# Reading a nanobody interface through its swaps

The target is a YolD-like family protein from Hymenobacteraceae, possibly just one domain of it: METSHLHPHLVDKEDIPQLKFAHEDVLTDKIEKVKRLHDLKWAAHLGNEYHGKVNILFQTETGDVKRVETTIWAYDQDFVTLKSGTVMPVRCIISIEHI

The starting binder is a nanobody: QVQLQESGGGLVQAGGSLRLSCAASGYTVSDYNNGWYRQAPGKEREFVAAIFRSGSTNYADSVKGRFTISRDNAKNTVYLQMNSLKPEDTAVYYCAAIESSYGARQYWGQGTQVTVSS

Here is the predicted structure of the unmutated complex.
């Protein structure tokens, strides 16, 4: 599968505040950006209603692809807030996968 | 329309205190989760403190014991009391309001500068 070629390293959610993220949106296609926002809406609903976790696949400022398993608490067009209170910029998010 | 306006930032010496205010309009602060975040030059925005609708609070490890988040429902305002300030607390501080219904949208203020000199 394509994701196995990325070898995305799992990052502990406690390490997220120390990371630097991609400076430009990792997605270029408008349809993919709309899907990402729709996935964030469902992920935040899952997190708030059912305390469910998701896999967030994201890119650092050096271009490395990593993933984190965590609960999404809230979002807007620019930022995602994790249940810990930590934020990640939406621009760095490649995909959100339900567990 | 949800609007958030921060105030109370400024220059302060290490060991000093500041109280930040976040005046809210277009929503009732007790109906939302509210938080403070900060961004230093060259760094990503990071979590500082949150007060949930229930009144429960959460803090970043770096500020526990020094910072206190609170709210005044009569003034529709959220506060961040910052004590024992350190140079590493220097940042632009943003308040945020987080809607907990489905959608879980969040709203941000414009930010207020806090500079802690040694």
């Amino acid at each position: 599968m394509e994701t196995s070629h990325l070898h995305p390293h799992l990052v502990d959610k406690e390490d997220i505040p120390q990371l630097k993220f991609a400076h430009e949106d990792v997605l270029t296609d408008k349809i993919e950006k709309v899907k990402r926002l729709h996935d964030l809406k469902w992920a935040a609903h899952l997190g708030n209603e059912y305390h469910g976790k998701v896999n967030i696949l994201f890119q650092t400022e050096t271009g490395d692809v990593k993933r984190v398993e965590t609960t999404i608490w809230a979002y807007d067009q620019d930022f995602v807030t994790l249940k810990s209170g930590t934020v990640m910029p939406v621009r760095c998010i490649i995909s959100i996968e339900h567990i | 329309q949800v609007q958030l306006q921060e105030s109370g930032g400024g220059l302060v010496q290490a060991g000093g205190s500041l109280r930040l205010s976040c005046a809210a309009s277009g929503y009732t602060v007790s109906d939302y989760n509210n938080g403070w975040y900060r961004q230093a030059p060259g760094k990503e925005r990071e979590f500082v403190a949150a007060i949930f609708r229930s009144g429960s609070t959460n803090y970043a490890d770096s500020v526990k014991g020094r910072f206190t988040i609170s709210r005044d429902n009569a003034k529709n305002t959220v506060y961040l009391q910052m004590n024992s300030l350190k140079p590493e607390d220097t940042a632009v501080y943003y308040c945020a309001a987080i809607e907990s219904s489905y959608g879980a949208r969040q709203y941000w203020g414009q930010g207020t500068q806090v500079t802690v000199s040694s």

Numbering runs sequentially along each chain rather than following an antibody scheme. The target's site spans strand residues Trp73 to Tyr75, Phe79, Thr81 and Gly85 to Val87, loop residues such as Asp76 and Ser84, and a helical stretch from Lys41 to Glu49. The nanobody approaches it with its framework and its CDR loops, especially CDR3.

All structures and binding effects here are computed, and however reasonable they look, none has been measured. Each candidate carries swaps in the binder and is compared with the template, the best design so far.

## Phenylalanine 52 to glutamate

What follows when a CDR2 ring becomes an acid? The swap is predicted to strengthen binding greatly, and this candidate becomes the template. Phe52 rests against target Trp73, whereas Glu52 finds no lasting partner. However, the binder shifts, bringing its Arg105 against target Asp76 and letting its Gln106 hydrogen-bond to that residue. The benefit may come from this repositioning.

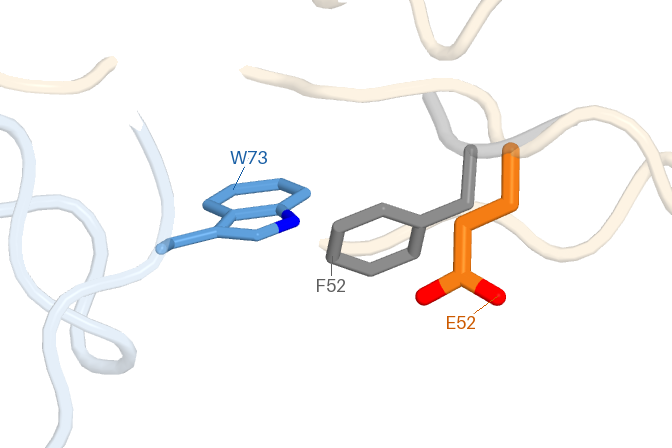
Phenylalanine 52 to glutamate beside target Trp73, with the old side chain gray, the new one orange and target residues blue. The close-ups each come from a single predicted structure, whose polar contacts are dashed; the text goes by what most predictions agree on, which may be fewer bonds.

## Serine 100 to glycine

Does trimming this CDR3 side chain matter? The predicted effect is neutral, so the template stays. Neither residue holds a steady contact with the target, which suggests the serine hydroxyl contributes little.

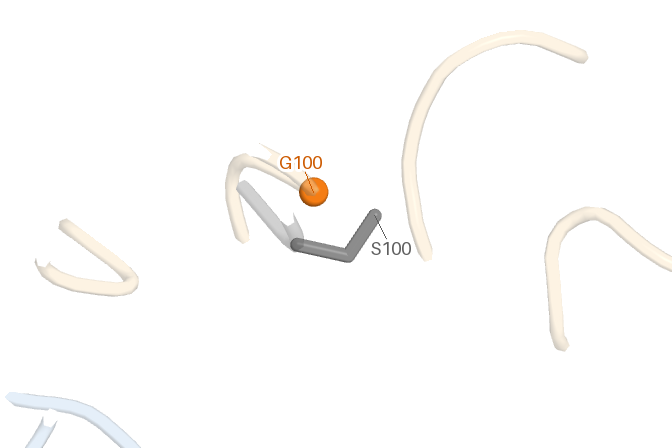
Serine 100 to glycine, with no target residue near enough to draw.

## Asparagine 33 to lysine, glutamine 106 to phenylalanine

How do a CDR1 charge and a CDR3 ring fare? The candidate ranks far lower. In the template, Asn33 only grazes target Trp73, but Gln106 hydrogen-bonds to target Tyr75, Asp76, Phe79 and Thr81. A phenyl ring cannot supply side-chain hydrogen bonds, though with no reliable pose for this candidate, the cause remains uncertain.

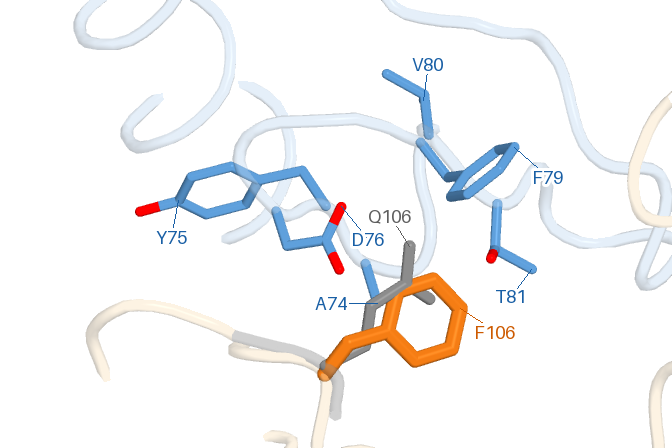
Glutamine 106 to phenylalanine among target Ala74, Tyr75, Asp76, Phe79 and Thr81.

## Alanine 104 to tyrosine, glutamine 106 to leucine

What do these two CDR3 swaps bring? The predicted gain is large, and both enter the template. Ala104 offers only a backbone hydrogen bond with target Tyr75. Tyr104 keeps it and reaches the target's helix, lying against Ala44, His45 and Asn48 and hydrogen-bonding to His45 and Glu49.

Leu106 gives up glutamine's side-chain hydrogen bonds but retains its own backbone bond to Tyr75, nestling among target Ala74, Tyr75, Asp76, Phe79 and Thr81. Wider helix coverage and snug nonpolar packing could both help; their shares cannot be separated.

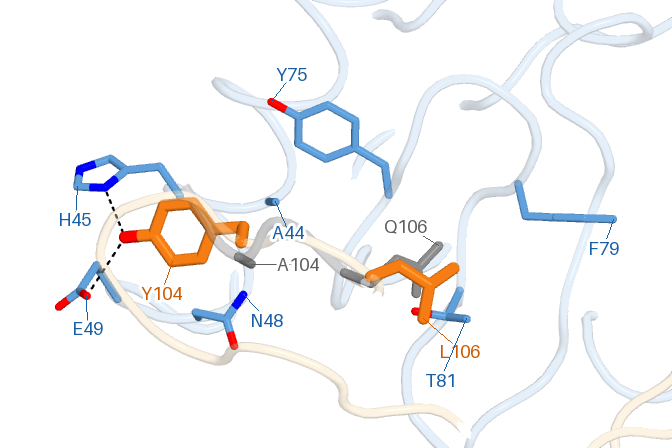
Alanine 104 to tyrosine and glutamine 106 to leucine, with target His45, Asn48, Glu49, Tyr75, Phe79 and Thr81.

## Alanine 50 to proline, tyrosine 104 to histidine

What about proline in CDR2 and a smaller ring in CDR3? A large loss is predicted. Pro50 loses alanine's contact with target Trp73. His104 still lies along the helix, but without the hydrogen bonds to target His45 and Glu49. Either change could be responsible, as could backbone strain from proline.

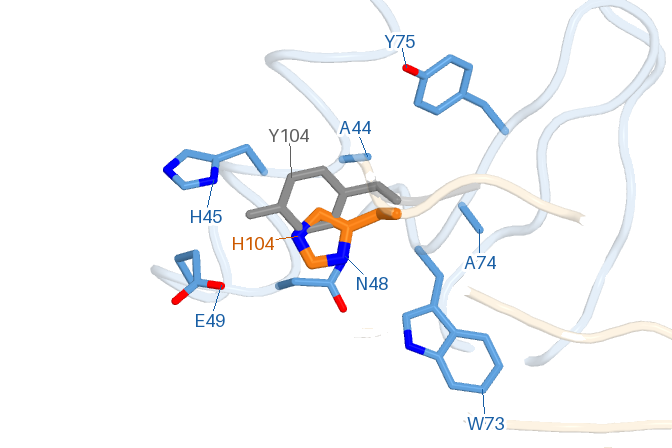
Tyrosine 104 to histidine near target Ala44, His45, Asn48 and Glu49.

## Asparagine 58 to histidine, leucine 106 to serine

How does this polar pair in CDR2 and CDR3 compare? It ranks lower. His58 loses asparagine's contact with target Ser84. Ser106 adds hydrogen bonds to target Asp76 and the Tyr75 backbone but gives up all of leucine's packing, probably a poor trade.

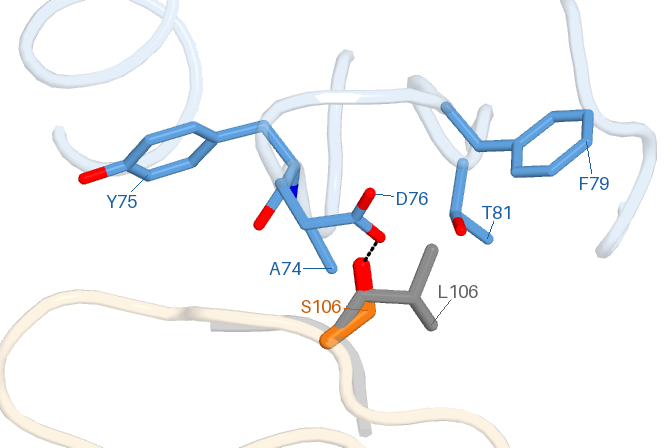
Leucine 106 to serine beside target Tyr75, Asp76, Phe79 and Thr81.

## Isoleucine 98 to glutamate, tyrosine 104 to leucine

What happens with an acid and a leucine in CDR3? The predicted effect is strongly negative, and no dependable pose emerges. In the template, Ile98 leans on target Trp73 and Tyr104 bonds to the helix. Glutamate may suit that aromatic neighbour poorly, and leucine has no hydroxyl, but these are only guesses.

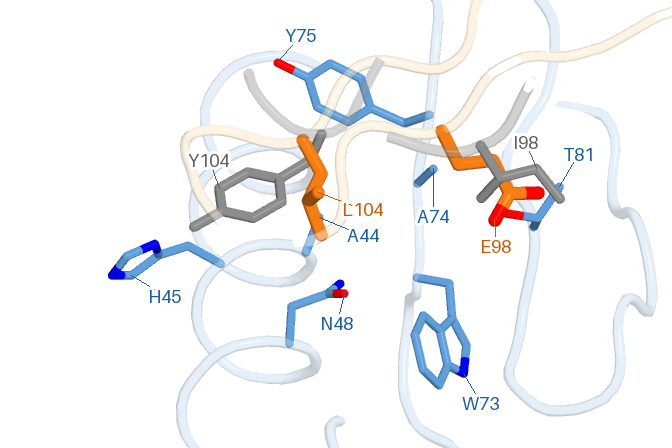
Isoleucine 98 to glutamate and tyrosine 104 to leucine, with target His45, Asn48 and Trp73.

## Tyrosine 104 to isoleucine, leucine 106 to tryptophan

How does moving the aromatic bulk along CDR3 work out? The pair is predicted to weaken binding sharply. The pose is too uncertain to read. Tryptophan may overfill leucine's space by target Phe79 and Thr81, while branched isoleucine cannot reproduce tyrosine's bonds to the helix.

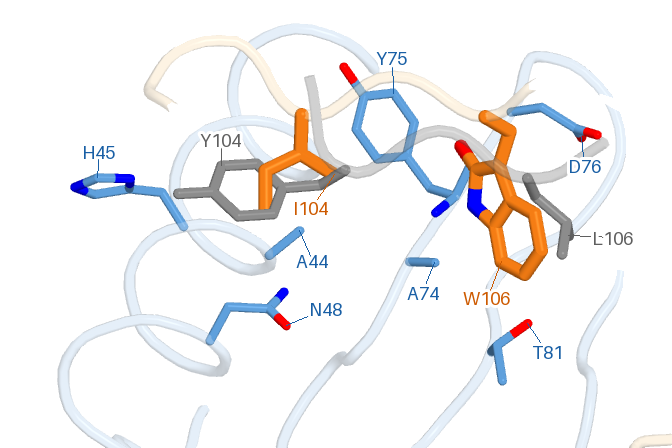
Tyrosine 104 to isoleucine and leucine 106 to tryptophan, with target His45, Tyr75, Asp76 and Thr81.

## Asparagine 33 to methionine

What does a longer, nonpolar CDR1 side chain do? The predicted effect is negative. Met33 presses on target Trp73, which asparagine only brushes, but binder Glu52 loses Trp73 and binder Phe47 loses target Thr86. One new contact appears to displace others.

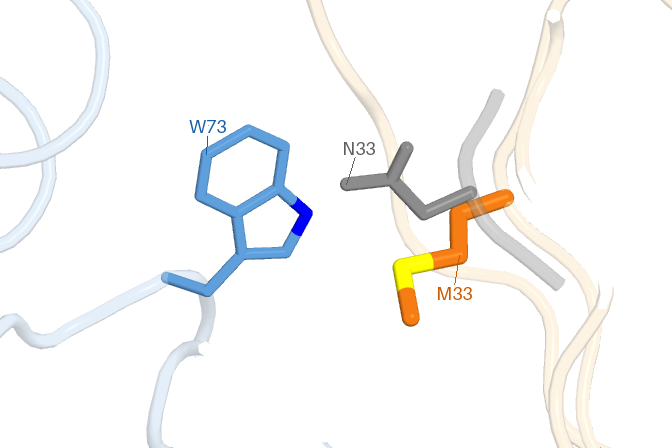
Asparagine 33 to methionine beside target Trp73.

## Asparagine 58 to tyrosine, glutamate 99 to isoleucine

How do more hydrophobic residues in CDR2 and CDR3 perform? The candidate ranks lower. Tyr58 touches target Ser84 as asparagine does, while Ile99 loses glutamate's faint contact with target Trp73 and Ala74. Binder Ile98 gains Ala74, but binder Tyr104 drops its hydrogen bond to target His45. These small shifts offer no clear explanation.

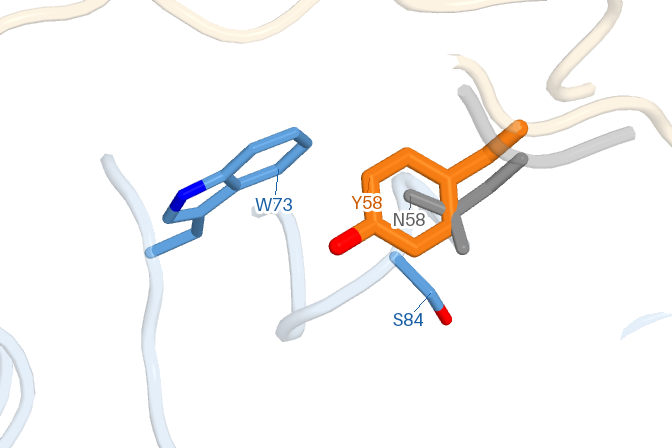
Asparagine 58 to tyrosine near target Trp73 and Ser84.

## Tyrosine 104 to glycine, arginine 105 to aspartate

What comes of removing a CDR3 ring and reversing the next charge? Predicted binding is about unchanged, and the template stays. Gly104 loses the helix contacts but keeps the backbone bond with target Tyr75. Asp105 merely skims Tyr75, where arginine rests against it. The contacts do not explain the tie. Aspartate may compensate somehow, but tyrosine is evidently dispensable in this combination.

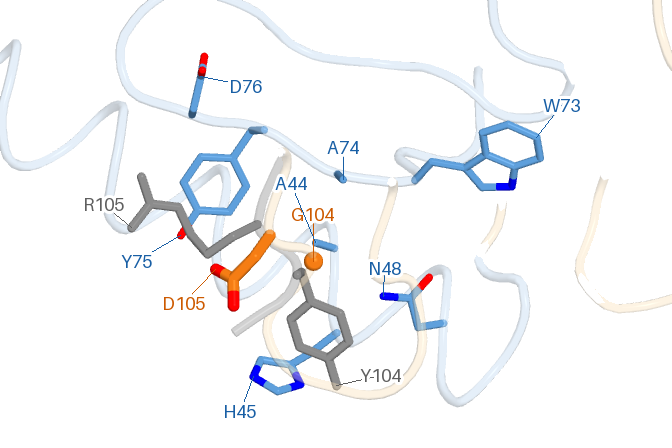
Tyrosine 104 to glycine and arginine 105 to aspartate, with target His45, Asn48, Tyr75 and Asp76.

## Tyrosine 104 to proline

What does proline do at this CDR3 position? It brings a large predicted loss. Pro104 still touches target Ala44 and His45, and binder Ser100 picks up target Asn48, but every hydrogen bond from position 104 disappears. Proline lacks a backbone NH, which probably explains the broken pairing with target Tyr75 that even glycine preserves.

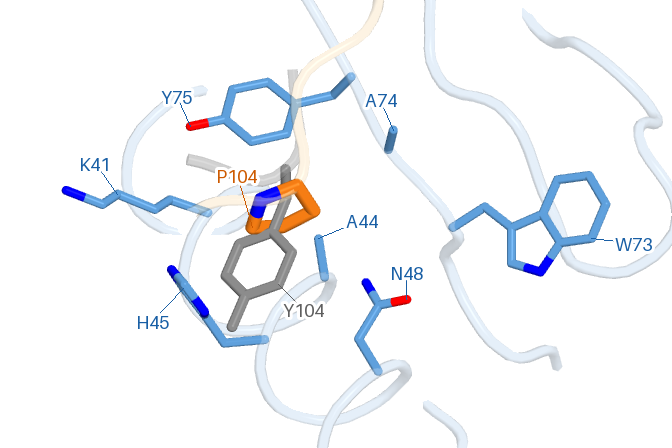
Tyrosine 104 to proline near target Ala44, His45 and Tyr75.

## Glycine 103 to aspartate, leucine 106 to tyrosine

How do an added acid and ring in CDR3 fare? The candidate ranks far lower and yields no trustworthy pose. In the template, Gly103 lies loosely by target Lys41 and Tyr75, while Leu106 is closely surrounded. Phenylalanine, tryptophan and tyrosine at 106 all accompany large predicted losses, suggesting crowding, although each comes with a second swap.

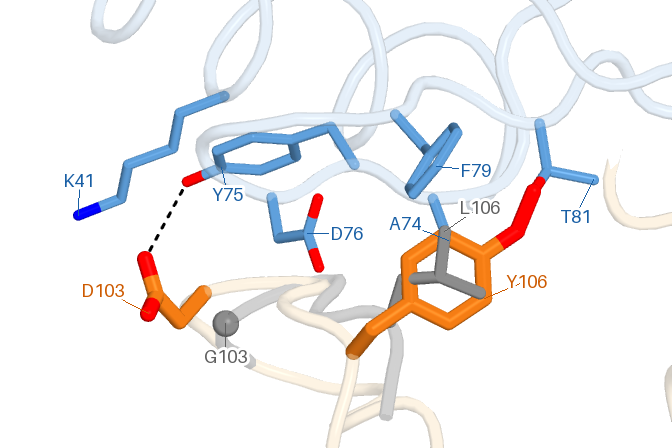
Glycine 103 to aspartate and leucine 106 to tyrosine, with target Lys41, Tyr75, Phe79 and Thr81.

## Tyrosine 104 to asparagine

How does a small amide compare with the ring? It is predicted to weaken binding greatly. Asn104 keeps target Ala44 and the Tyr75 backbone bond and hydrogen-bonds to target Asn48, but loses His45 and Glu49. Shorter reach may matter, yet the glycine candidate ties without any helix contact here, so that explanation is incomplete.

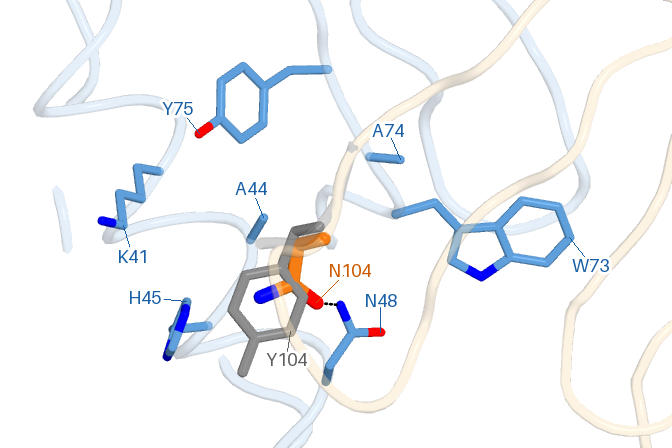
Tyrosine 104 to asparagine near target Ala44, His45, Asn48 and Tyr75.

## Alanine 50 to valine, glycine 103 to asparagine

What do modest enlargements in CDR2 and CDR3 do? The predicted effect is positive, and both swaps join the template. Val50 trades alanine's packing on target Trp73 for light contact with Trp73, Ser84 and Gly85. Asn103 hydrogen-bonds to target Lys41, which glycine only grazes, and binder Asn58 now bonds to the Ser84 backbone. These bonds plausibly help, though neither swap is tested alone.

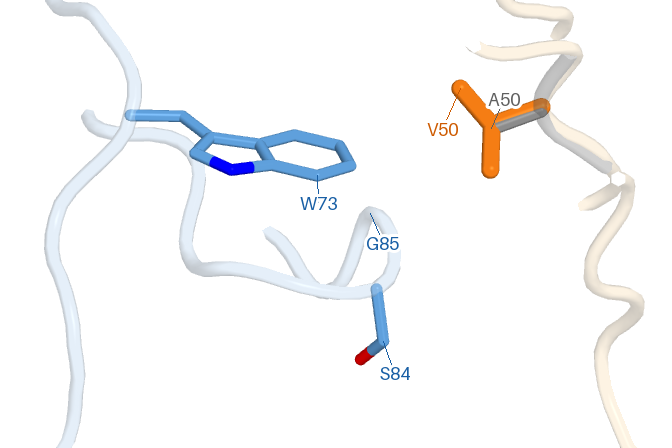
Alanine 50 to valine near target Trp73, Ser84 and Gly85.

## Asparagine 58 to aspartate, arginine 105 to glutamine

What if CDR2 gains a negative charge and CDR3 loses a positive one? The candidate ranks about level and is not carried forward. Binder positions 58 and 105 lose their hydrogen bonds to the backbones of target Ser84 and Tyr75, respectively, leaving only slight contact. Those bonds seem nonessential.

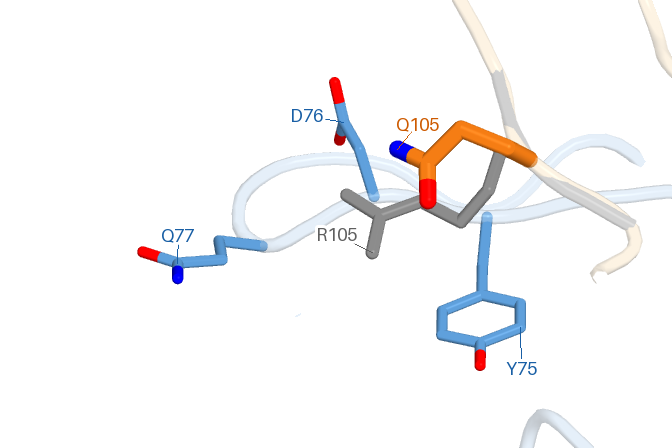
Arginine 105 to glutamine beside target Tyr75, Asp76 and Gln77.

## Serine 100 to valine, tyrosine 102 to leucine

How do two aliphatic side chains in CDR3 compare? The predicted effect is negligible, leaving the template in place. Val100 settles against target Asn48 and Trp73, improving on serine's faint contacts. Leu102 loses tyrosine's slight touch on target Lys41, and binder Asn103 loses its bond there. The changes may cancel.

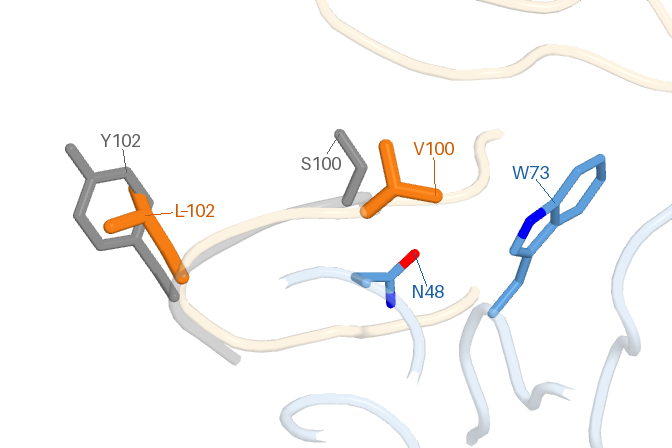
Serine 100 to valine and tyrosine 102 to leucine, with target Asn48 and Trp73.

## The resulting design

The best design overall carries Val50, Glu52, Asn103, Tyr104 and Leu106: QVQLQESGGGLVQAGGSLRLSCAASGYTVSDYNNGWYRQAPGKEREFVAVIERSGSTNYADSVKGRFTISRDNAKNTVYLQMNSLKPEDTAVYYCAAIESSYNYRLYWGQGTQVTVSS

It ranks far higher than the start in predicted binding, and its interface is modelled with confidence.

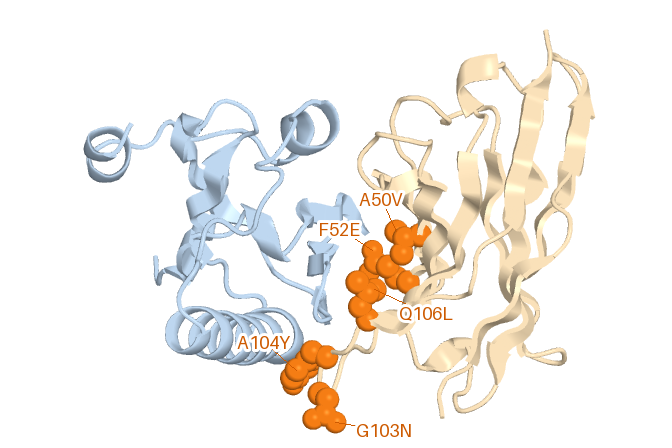
The whole final complex, with the target pale blue, the binder pale orange and side chains differing from the start as orange spheres.

## What this target wants

The predictions favor a CDR3 whose backbone pairs with target Tyr75 through binder positions 104 and 106. At 106 they favor leucine's medium-sized nonpolar side chain, near target Phe79 and Thr81. At 104 they favor tyrosine, reaching target His45 and Glu49, although glycine paired with Asp105 does about as well. Around target Trp73, the preferred arrangement has binder Ile98 with glutamate rather than phenylalanine at 52. Binder Val50 and Asn103, the latter bonding to target Lys41, are favored as a pair, while positions 100, 102 and 105 appear more tolerant.

The framework supplies further contacts, none tested by a swap. Binder Tyr37 and Phe47 cover target Gly85 to Val87, binder Glu44 forms a salt bridge with target Arg91, and binder Arg45 and Trp108 lie against target Phe79, with Trp108 also bonding to Asp76.

The predictions argue against proline or asparagine at binder position 104 and methionine at 33. Less certainly, since these come only in paired swaps, they disfavor aromatic rings or serine at 106, rings at 58, proline at 50, glutamate at 98, and histidine, leucine or isoleucine at 104.